# Mutants of a nanobody against the 5'-nucleotidase YjjG

The target is the 5'-nucleotidase YjjG from Flavobacteriaceae.

Target sequence: MKIKNITDVFFDLDHTLWDFDKNSALTFEKIFEINKIEVEINKFLDIYLPINLNYWKLYREDKVSKETLRFGRLNDAFLALEVEVNREVIDKLSDDYIEHLSSFNHLFDNTFEILDYLNETTVYIL

Starting nanobody, numbered sequentially: QVQLVETGGGLVQPGGSLRLSCTASGFEELWLSNTWYRQAPGKQRELVAVILASGTYKNYTDSVRGRFTISRDNTKNMVYLQMNSLKPEDTAVYYCNVAYVKSWGQGTQVTVSS

Modelled complex:
């Protein structure tokens, strides 16, 4: 497949090189176990992922602070699940999420194939 | 510094309707998730309705689903609870909250009685 224009080369390398969704899911499984949160992870993630995307959109638009984003995405998910979690536990979950997220490093299986392809096409961001 | 004010309560007959309003002053961030709670005499405060930060996700406790509607006016920073087909069991003090504010307003009394 040939790249048609330079914007095609701006493929999201963060998402490609590091499977953020998988690492995030593993991190939530771990921190829910540590903090004794009894929710089904897949149900939580189905609710959380769209909420998280909306908070990042608000953050990119300068409408919320990063602190509000980190608290709000968890608090909104628990509200939608009708699970009562107090403020202190949500704050701890937010801190634990960031601390443990980097310990799960799952790359896409074809990451090296993608990097080899990009190197061969020689189309770069100018 | 965030101050929440609930209005719109009153005495109404069963089957009637009321519209509760929630305003906030001192709130400097973009309009975020809002909730309505209620507390009947001798009972614990319970969640009634929630509207999330997007404005499109809404949820309700089972006892009010189909009768109550939460909505938001982003231009006025106001949240509403439209209550239709009211029952005596809906009698309570109703409180609104913004997810990041720990203080409560005075609430607004809703009384459903024949």
């Amino acid at each position: 497949m040939k790249i048609k224009n330079i914007t095609d080369v701006f493929f999201d390398l963060d998402h490609t090189l590091w499977d953020f969704d998988k690492n995030s899911a593993l991190t939530f499984e771990k921190i829910f176990e540590i903090n004794k949160i009894e929710v089904e992870i897949n149900k939580f993630l189905d609710i959380y992922l769209p909420i998280n995307l909306n908070y990042w959109k608000l953050y990119r638009e300068d409408k919320v602070s990063k602190e509000t984003l980190r608290f709000g995405r968890l608090n909104d998910a628990f509200l939608a699940l009708e699970v009562e979690v107090n403020r202190e536990v949500i704050d701890k979950l937010s801190d634990d999420y960031i601390e443990h997220l980097s310990s799960f490093n799952h790359l896409f299986d074809n990451t090296f194939e993608i990097l080899d392809y990009l190197n061969e096409t020689t189309v770069y961001i100018l | 510094q965030v101050q929440l004010v609930e209005t719109g309560g009153g005495l109404v007959q069963p089957g009637g309707s009321l519209r509760l309003s929630c305003t906030a002053s001192g709130f400097e961030e973009l309009w975020l998730s809002n909730t309505w709670y209620r507390q009947a005499p001798g009972k614990q405060r319970e969640l009634v309705a929630v509207i999330l930060a997007s404005g499109t996700y809404k949820n309700y406790t089972d006892s009010v689903r189909g009768r109550f509607t939460i909505s938001r006016d982003n231009t006025k920073n106001m949240v509403y609870l439209q209550m239709n087909s009211l029952k005596p069991e809906d009698t309570a003090v109703y409180y609104c909250n913004v997810a990041y504010v720990k203080s409560w307003g005075q609430g607004t009394q809703v009384t459903v009685s024949s």

All structures and effects below are computed predictions, untested by experiment.

## W31F, S54V, A99N and Y100N

It seems that this mutant binds more strongly than the starting design in the model, and it becomes the incumbent. In CDR3, Asn100 retains the tyrosine's packing on target Phe71 and hydrogen-bonds to target Asn75, while Asn99 takes over the backbone hydrogen bond to target Arg87. CDR2 Val54 packs on target Asn54, which serine only grazed. CDR1 position 31 has no steady contact before or after. The gain cannot be assigned to one mutation.

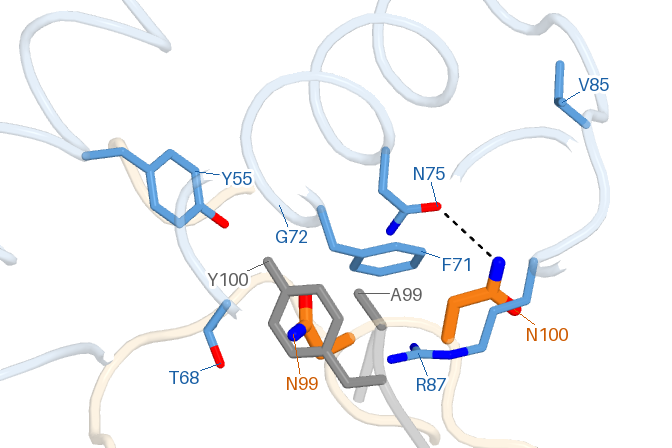
Y100N and A99N near target Phe71, Asn75 and Arg87, with old side chains gray, new ones orange and target residues blue. These views use one predicted model apiece and draw its polar contacts as dashes; the description keeps to bonds found in a majority of the models.

## Y57R, N99Q and N100V

If these mutations are introduced, the target is predicted to find the nanobody a far looser partner. No reliable pose emerges. The mutant replaces CDR2 Tyr57, which packed on target Ala80, and both hydrogen-bonding CDR3 asparagines. Valine cannot reproduce an amide's bond to target Asn75, which may contribute.

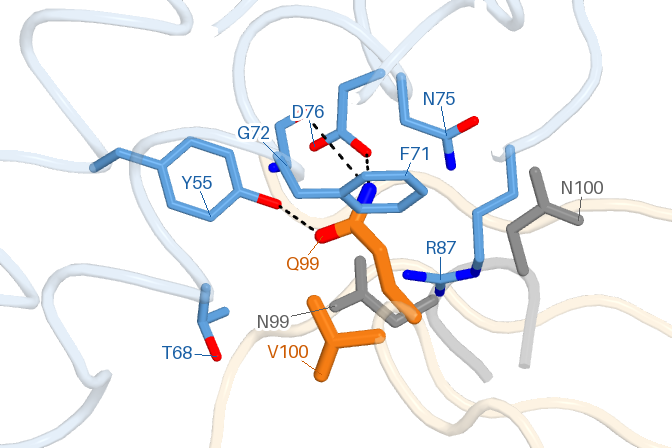
N99Q and N100V near target Phe71, Asn75 and Arg87.

## E29A, L52I and N99D

Predicted binding after these mutations is weaker. CDR1 Ala29 loses the glutamate's hydrogen bonds to target Ser65 and Thr68, and CDR2 Ile52 trades target Leu79 for Ile51 and Ala80. Asp99 hydrogen-bonds to target Asn75 instead of Arg87, but brings a negative charge close to target Asp76, a plausible source of repulsion.

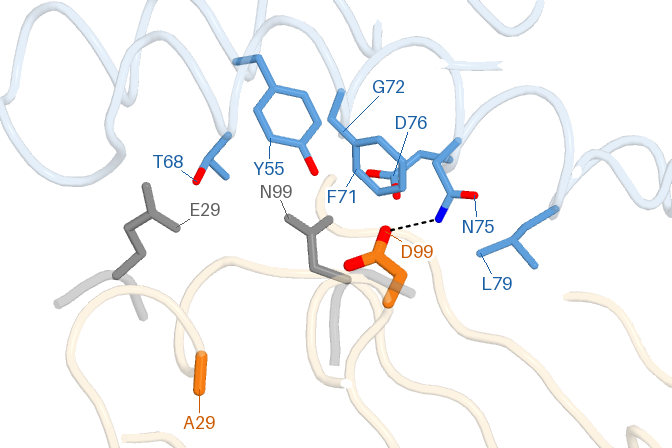
N99D and E29A, with target Thr68, Asn75 and Asp76.

## E29Y, Y57D, N100A and K102H

Relative to the incumbent, this set greatly weakens the predicted association, and the complex cannot be placed with confidence. It removes side chains from all three loops that engaged target Ser65, Thr68, Ala80, Phe71 and Asn75, including CDR3 Lys102, which formed a salt bridge with target Glu88. The individual costs cannot be separated.

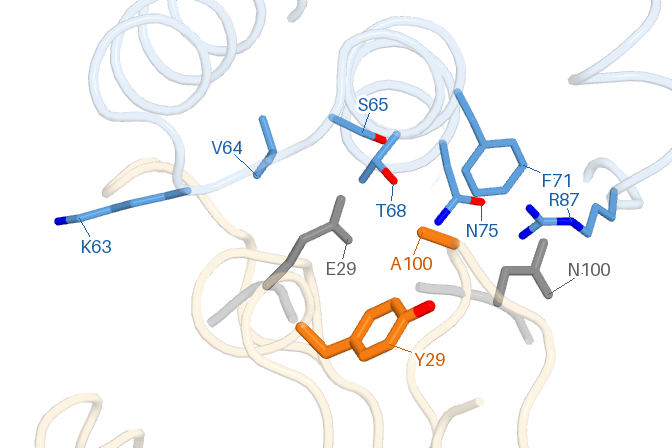
N100A and E29Y laid onto the earlier pose, with target Ser65, Thr68, Phe71 and Asn75.

## L30E, L52I and K102R

With these mutations, binding is expected to increase, and all three are carried forward. The pose shifts. Where leucine only brushed target Lys63, CDR1 Glu30 makes a backbone-to-backbone hydrogen bond with it and packs on target Leu58. Ile52 again meets target Ile51, Asp76 and Ala80. Arg102 gives up the salt bridge and lies against the like-charged target Arg87, so any benefit from it is unclear. Binder Arg65 gains a salt bridge to target Glu82, although binder Asp62 also approaches that acid.

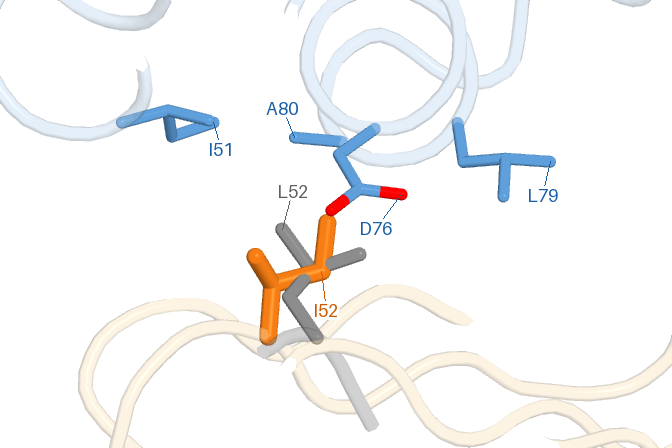
L52I among target Ile51, Asp76, Leu79 and Ala80.

## G55I

The binder bearing G55I outperforms the incumbent in predicted binding and replaces it. This CDR2 glycine had no steady contact, whereas isoleucine packs on target Ile47, Pro50 and Ile51. Covering this nonpolar patch probably explains the gain. As the pose shifts, binder Thr35 and Ile52 reach target Leu79, and binder Glu29 releases target Ser65.

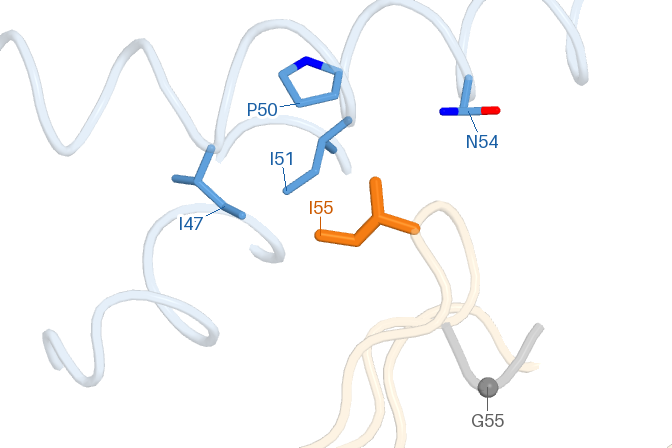
G55I beside target Ile47, Pro50 and Ile51, with the old binder laid onto the new pose.

## I55D, N99D and N100D

This mutant appears, by prediction, to bind less strongly than the incumbent. Binder Asp55 leaves the nonpolar patch, and Asp99 again sits close to target Asp76. Asp100 gains a salt bridge with target Arg87 but loses the hydrogen bond to target Asn75. The new ion pair apparently cannot offset the other changes.

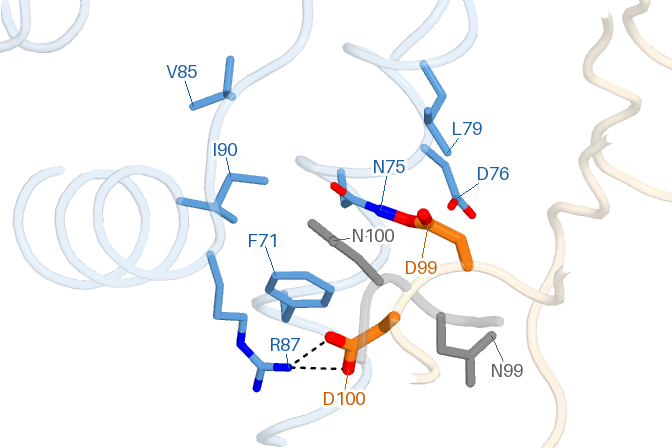
N100D and N99D near target Asn75, Asp76 and Arg87.

## E29I

If E29I is introduced, the target is expected to find the nanobody an essentially unchanged partner, so the incumbent stays. Isoleucine drops the glutamate's hydrogen bond and packing with target Thr68. Meanwhile, binder Phe31 settles on target Leu58, Lys63 and Val64, and binder Leu32 leaves target Tyr55. CDR1 seems to exchange one set of contacts for another of similar value.

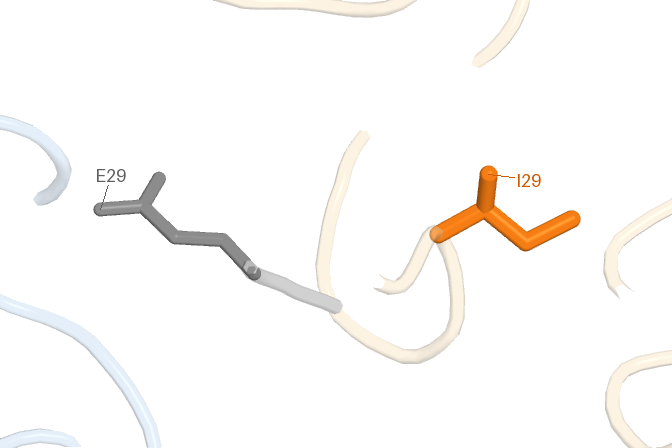
E29I, with the old binder laid onto the new pose and no target residue close enough to draw.

## E29Q and V50A

Modelled binding after E29Q and V50A is about the same, and neither is kept. Gln29 also leaves target Thr68, and binder Phe31 makes the same new contacts, suggesting that this rearrangement does not require isoleucine. In CDR2, Ala50 still packs on target Leu79 despite being smaller than valine.

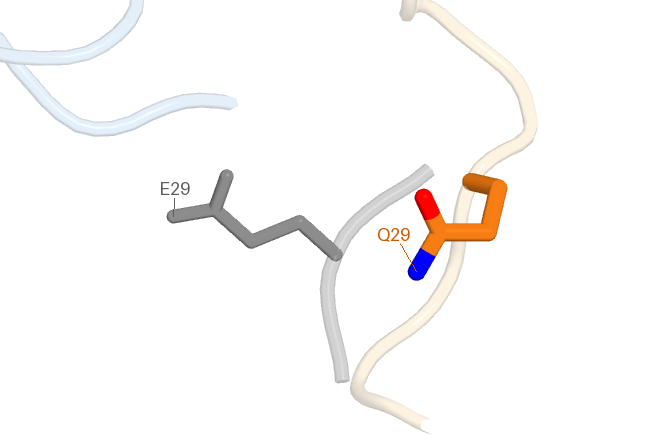
E29Q, with the old binder laid onto the new pose and no target residue within drawing range.

## E29D, L32F and V50S

Relative to the incumbent, these mutations weaken the computed association. Asp29 preserves the contacts with target Thr68, and Ser50 still touches target Leu79, though with a more polar side chain. CDR1 Phe32 loses the leucine's packing on target Tyr55, and binder Ile55 slips off target Ile47 and Pro50. Reduced nonpolar packing may account for the decline.

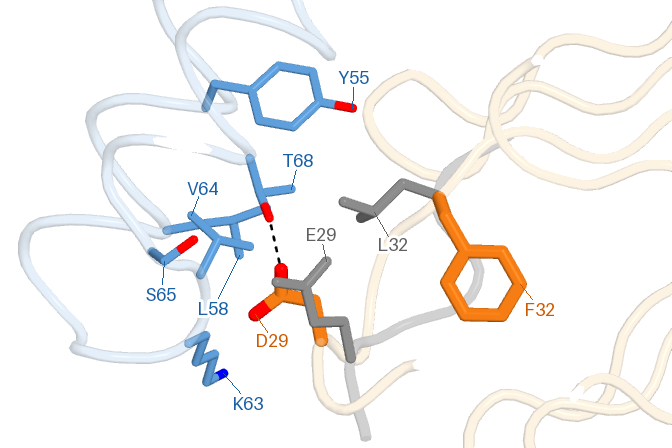
E29D and L32F near target Tyr55 and Thr68.

## L32M, S33A and I55E

With this combination, binding is expected to fall sharply. In a shifted pose, Met32 only skims target Tyr55 and Asp76. CDR1 Ala33 packs on target Asp76 but lacks the hydroxyl with which serine can bond to target Asn75. Binder Glu55, like aspartate before it, makes no steady contact, consistent with a nonpolar patch that rejects acidic side chains.

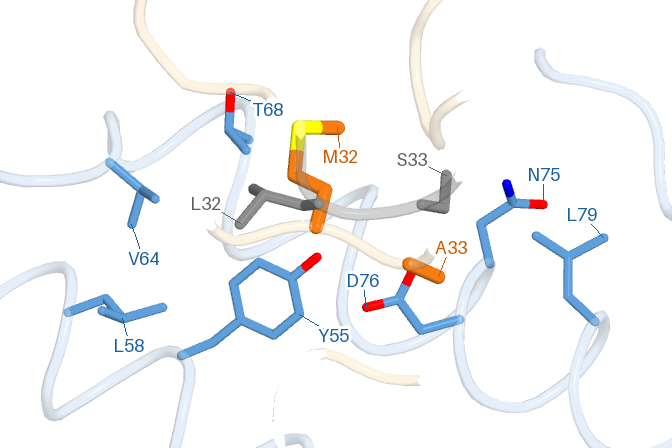
L32M and S33A near target Tyr55, Asn75 and Asp76.

## L32N, S33T and N99L

The binder bearing these mutations falls far short of the incumbent in the prediction. Asn32 exchanges packing on target Tyr55 for a hydrogen bond to target Asn54, and Thr33 bonds to target Asp76 instead of Asn75. Leu99 grazes the surface around target Phe71 without packing firmly. Binder Val54 loses target Ile51 and Tyr55, so the new hydrogen bonds may come at the expense of fit.

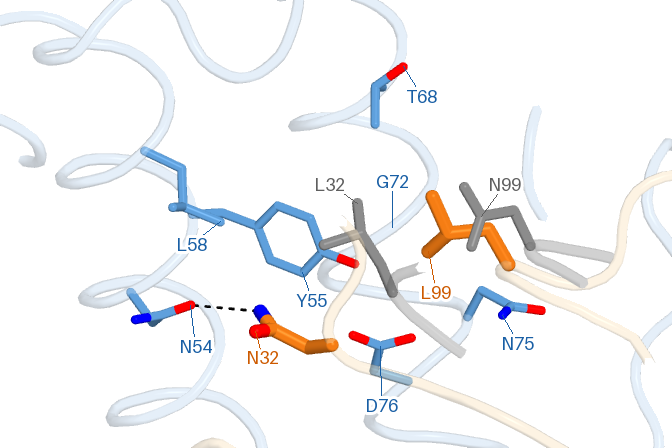
L32N and N99L near target Asn54, Tyr55 and Asp76.

## S33N

The S33N mutant seems to bind less strongly in the model. Like threonine, asparagine moves the hydrogen bond from target Asn75 to Asp76. Binder Thr35, Val54 and Ile55 lose packing on target Leu79, Tyr55 and Ile47, respectively. This single mutation suggests that a larger side chain here disturbs the surrounding interface.

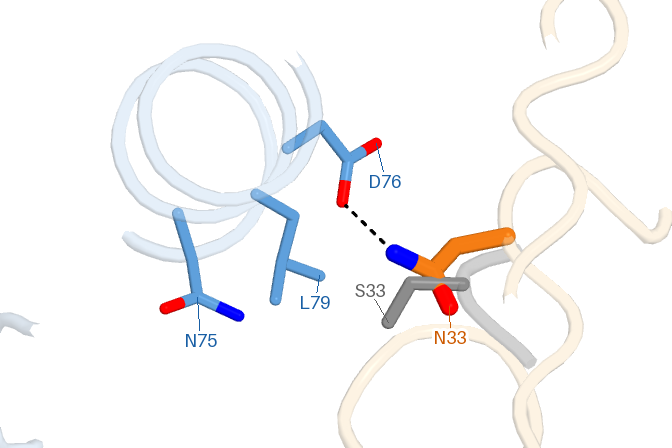
S33N beside target Asn75, Asp76 and Leu79.

## E29I, K58I and V101L

If these mutations are introduced, the target is predicted to find the nanobody a tighter partner, and this mutant becomes the incumbent. Ile29 again releases target Thr68 as binder Phe31 engages target Leu58, Lys63 and Val64. CDR2 position 58 remains out of contact, and CDR3 Leu101 merely approaches target Arg87. Because E29I alone is neutral, the gain presumably involves K58I or V101L, but their contacts do not explain it.

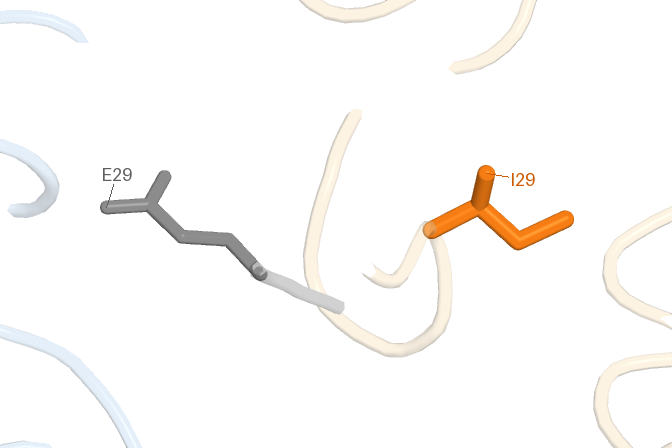
E29I, with the old binder laid onto the new pose and no target residue near enough to show.

## F31L

Predicted binding after F31L is much weaker. Leucine retains target Leu58 and Lys63 but misses Val64. In CDR3, Asn99 and Asn100 also lose hydrogen bonds to target Arg87 and Val85, respectively. The broad aromatic ring probably fills this site better and helps hold the other loops in place.

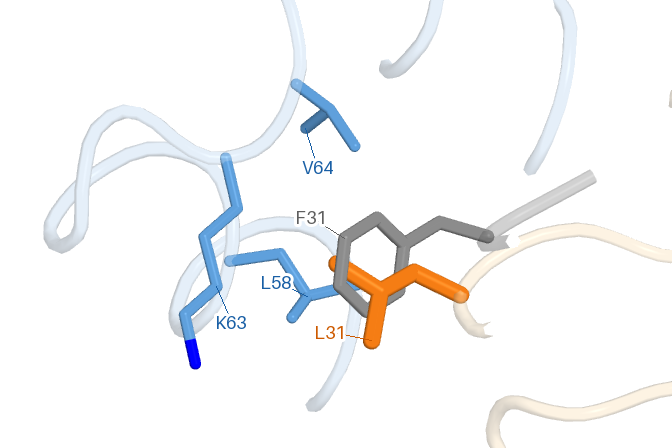
F31L against target Leu58, Lys63 and Val64.

## F31A, Y57K, N99G and R102K

Relative to the incumbent, this set weakens the predicted association. The pose shifts, with Ala31 keeping only target Leu58 from the ring's contacts and adding a backbone hydrogen bond to target Asn54. Gly99 loses target Phe71 and Arg87. Lys57 replaces packing on target Ala80 with a hydrogen bond to its backbone, and Lys102 pairs with target Glu67 while staying near Arg87. These polar gains apparently do not repay the lost packing.

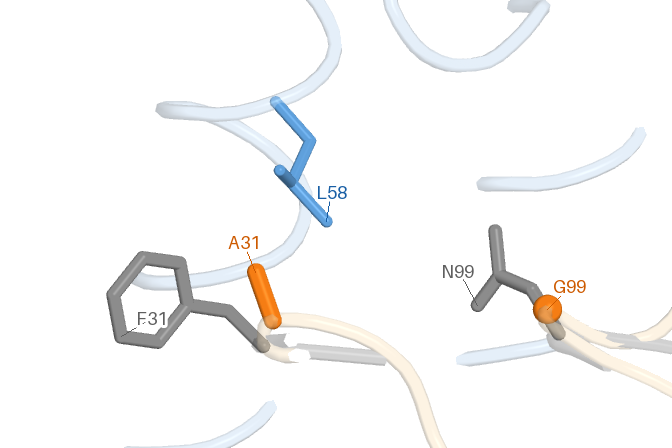
F31A and N99G, with target Leu58 and the old binder laid onto the new pose.

## N34Q and A53P

With N34Q and A53P, binding is expected to increase, and both are carried forward. Neither CDR1 position 34 nor CDR2 position 53 contacts the target steadily, before or after. Nearby, binder Ile52 gains target Ala80, and binder Val54 trades packing on target Leu58 for a backbone hydrogen bond to target Asn54. Proline may stiffen CDR2 in a favorable shape, although its effect is not isolated.

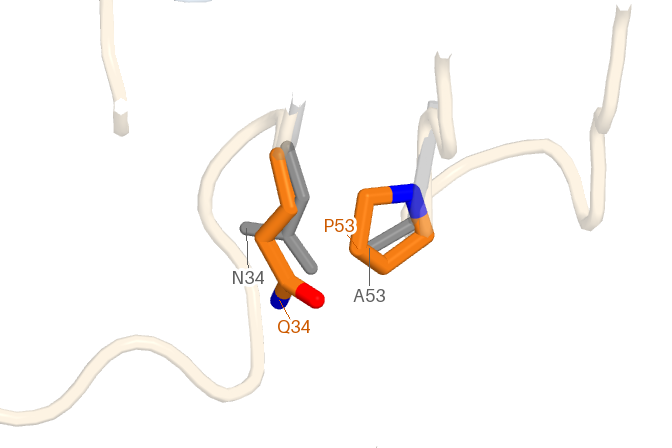
N34Q and A53P, with no target residue close enough to draw.

## Q34K

The binder bearing Q34K is predicted to perform much like the incumbent, which is retained. Lysine, like glutamine, makes no steady contact, and the only addition is packing of binder Arg102 on target Arg87. This position appears to tolerate a positive charge without benefiting from it.

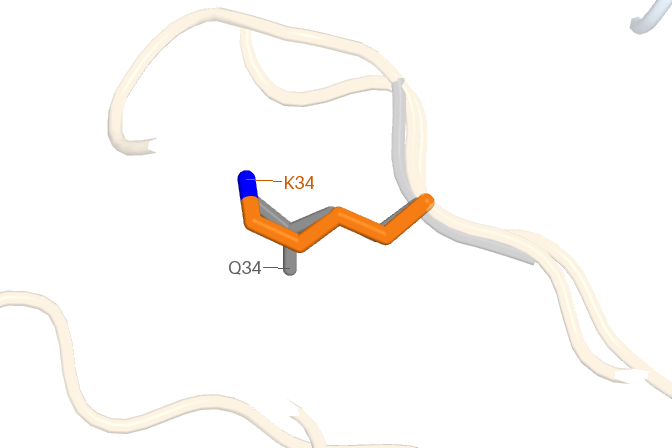
Q34K, with no target residue within drawing range.

## F31K, T35F, N99Y and R102Q

This mutant appears to bind less strongly than the incumbent in the model. In a shifted pose, Tyr99 packs broadly around target Phe71 and hydrogen-bonds to target Asn75 and Asp76, while CDR1 Phe35 keeps the threonine's contact with target Leu79. However, Lys31 largely abandons the phenylalanine's site, Gln102 loses the salt bridge to target Glu88, and binder Ile52 leaves target Leu79 and Ala80. One well-connected residue seems unable to compensate for losses across all three loops.

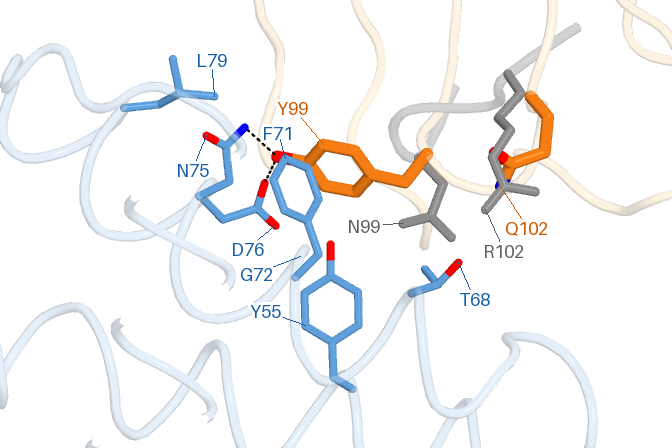
N99Y and R102Q, with target Phe71, Asn75 and Asp76 and the old binder laid onto the new pose.

## The final design and what the target favors

The best design is the incumbent established by N34Q and A53P. It carries E29I, L30E, W31F, N34Q, L52I, A53P, S54V, G55I, K58I, A99N, Y100N, V101L and K102R. Its interface is modelled with confidence, and its predicted binding is far stronger than at the start.

Final sequence: QVQLVETGGGLVQPGGSLRLSCTASGFEIEFLSQTWYRQAPGKQRELVAVIIPVITYINYTDSVRGRFTISRDNTKNMVYLQMNSLKPEDTAVYYCNVNNLRSWGQGTQVTVSS

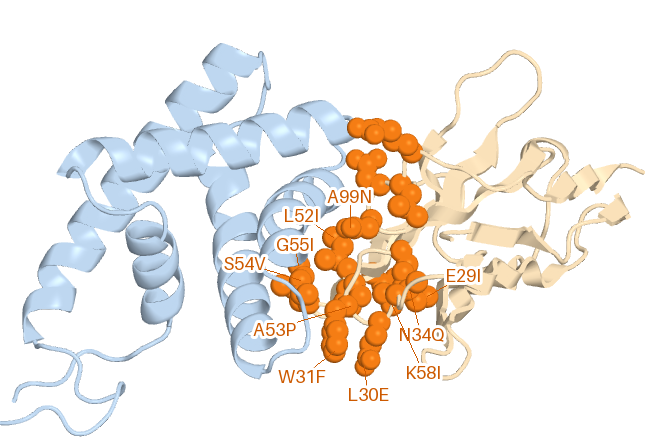
The final complex, with the target pale blue, the binder pale orange and side chains that differ from the start as orange spheres.

The predictions favor nonpolar packing around a few compact polar residues. Single mutations give the clearest support to three binder positions: an aromatic Phe31 against target Leu58, Lys63 and Val64; a hydrophobic Ile55 on target Pro50 and Ile51; and a small Ser33 that hydrogen-bonds to target Asn75 and Asp76. Binder Thr35, Val50, Ile52 and Tyr57 together cover target Leu79 and Ala80, while binder Val54 rests on target Tyr55.

In CDR3, the favored residues are neutral amides at 99 and 100, which pack on target Phe71 and share hydrogen bonds to target Asn75, Val85 and Arg87, and a basic residue at 102 that can pair with target Glu88. These preferences are less certain because they come from combined mutations.

The predictions argue against replacing Phe31, enlarging Ser33, and placing an acid at binder position 55 or at 99, close to target Asp76. They also caution against adding a hydrogen bond or salt bridge at the cost of established packing.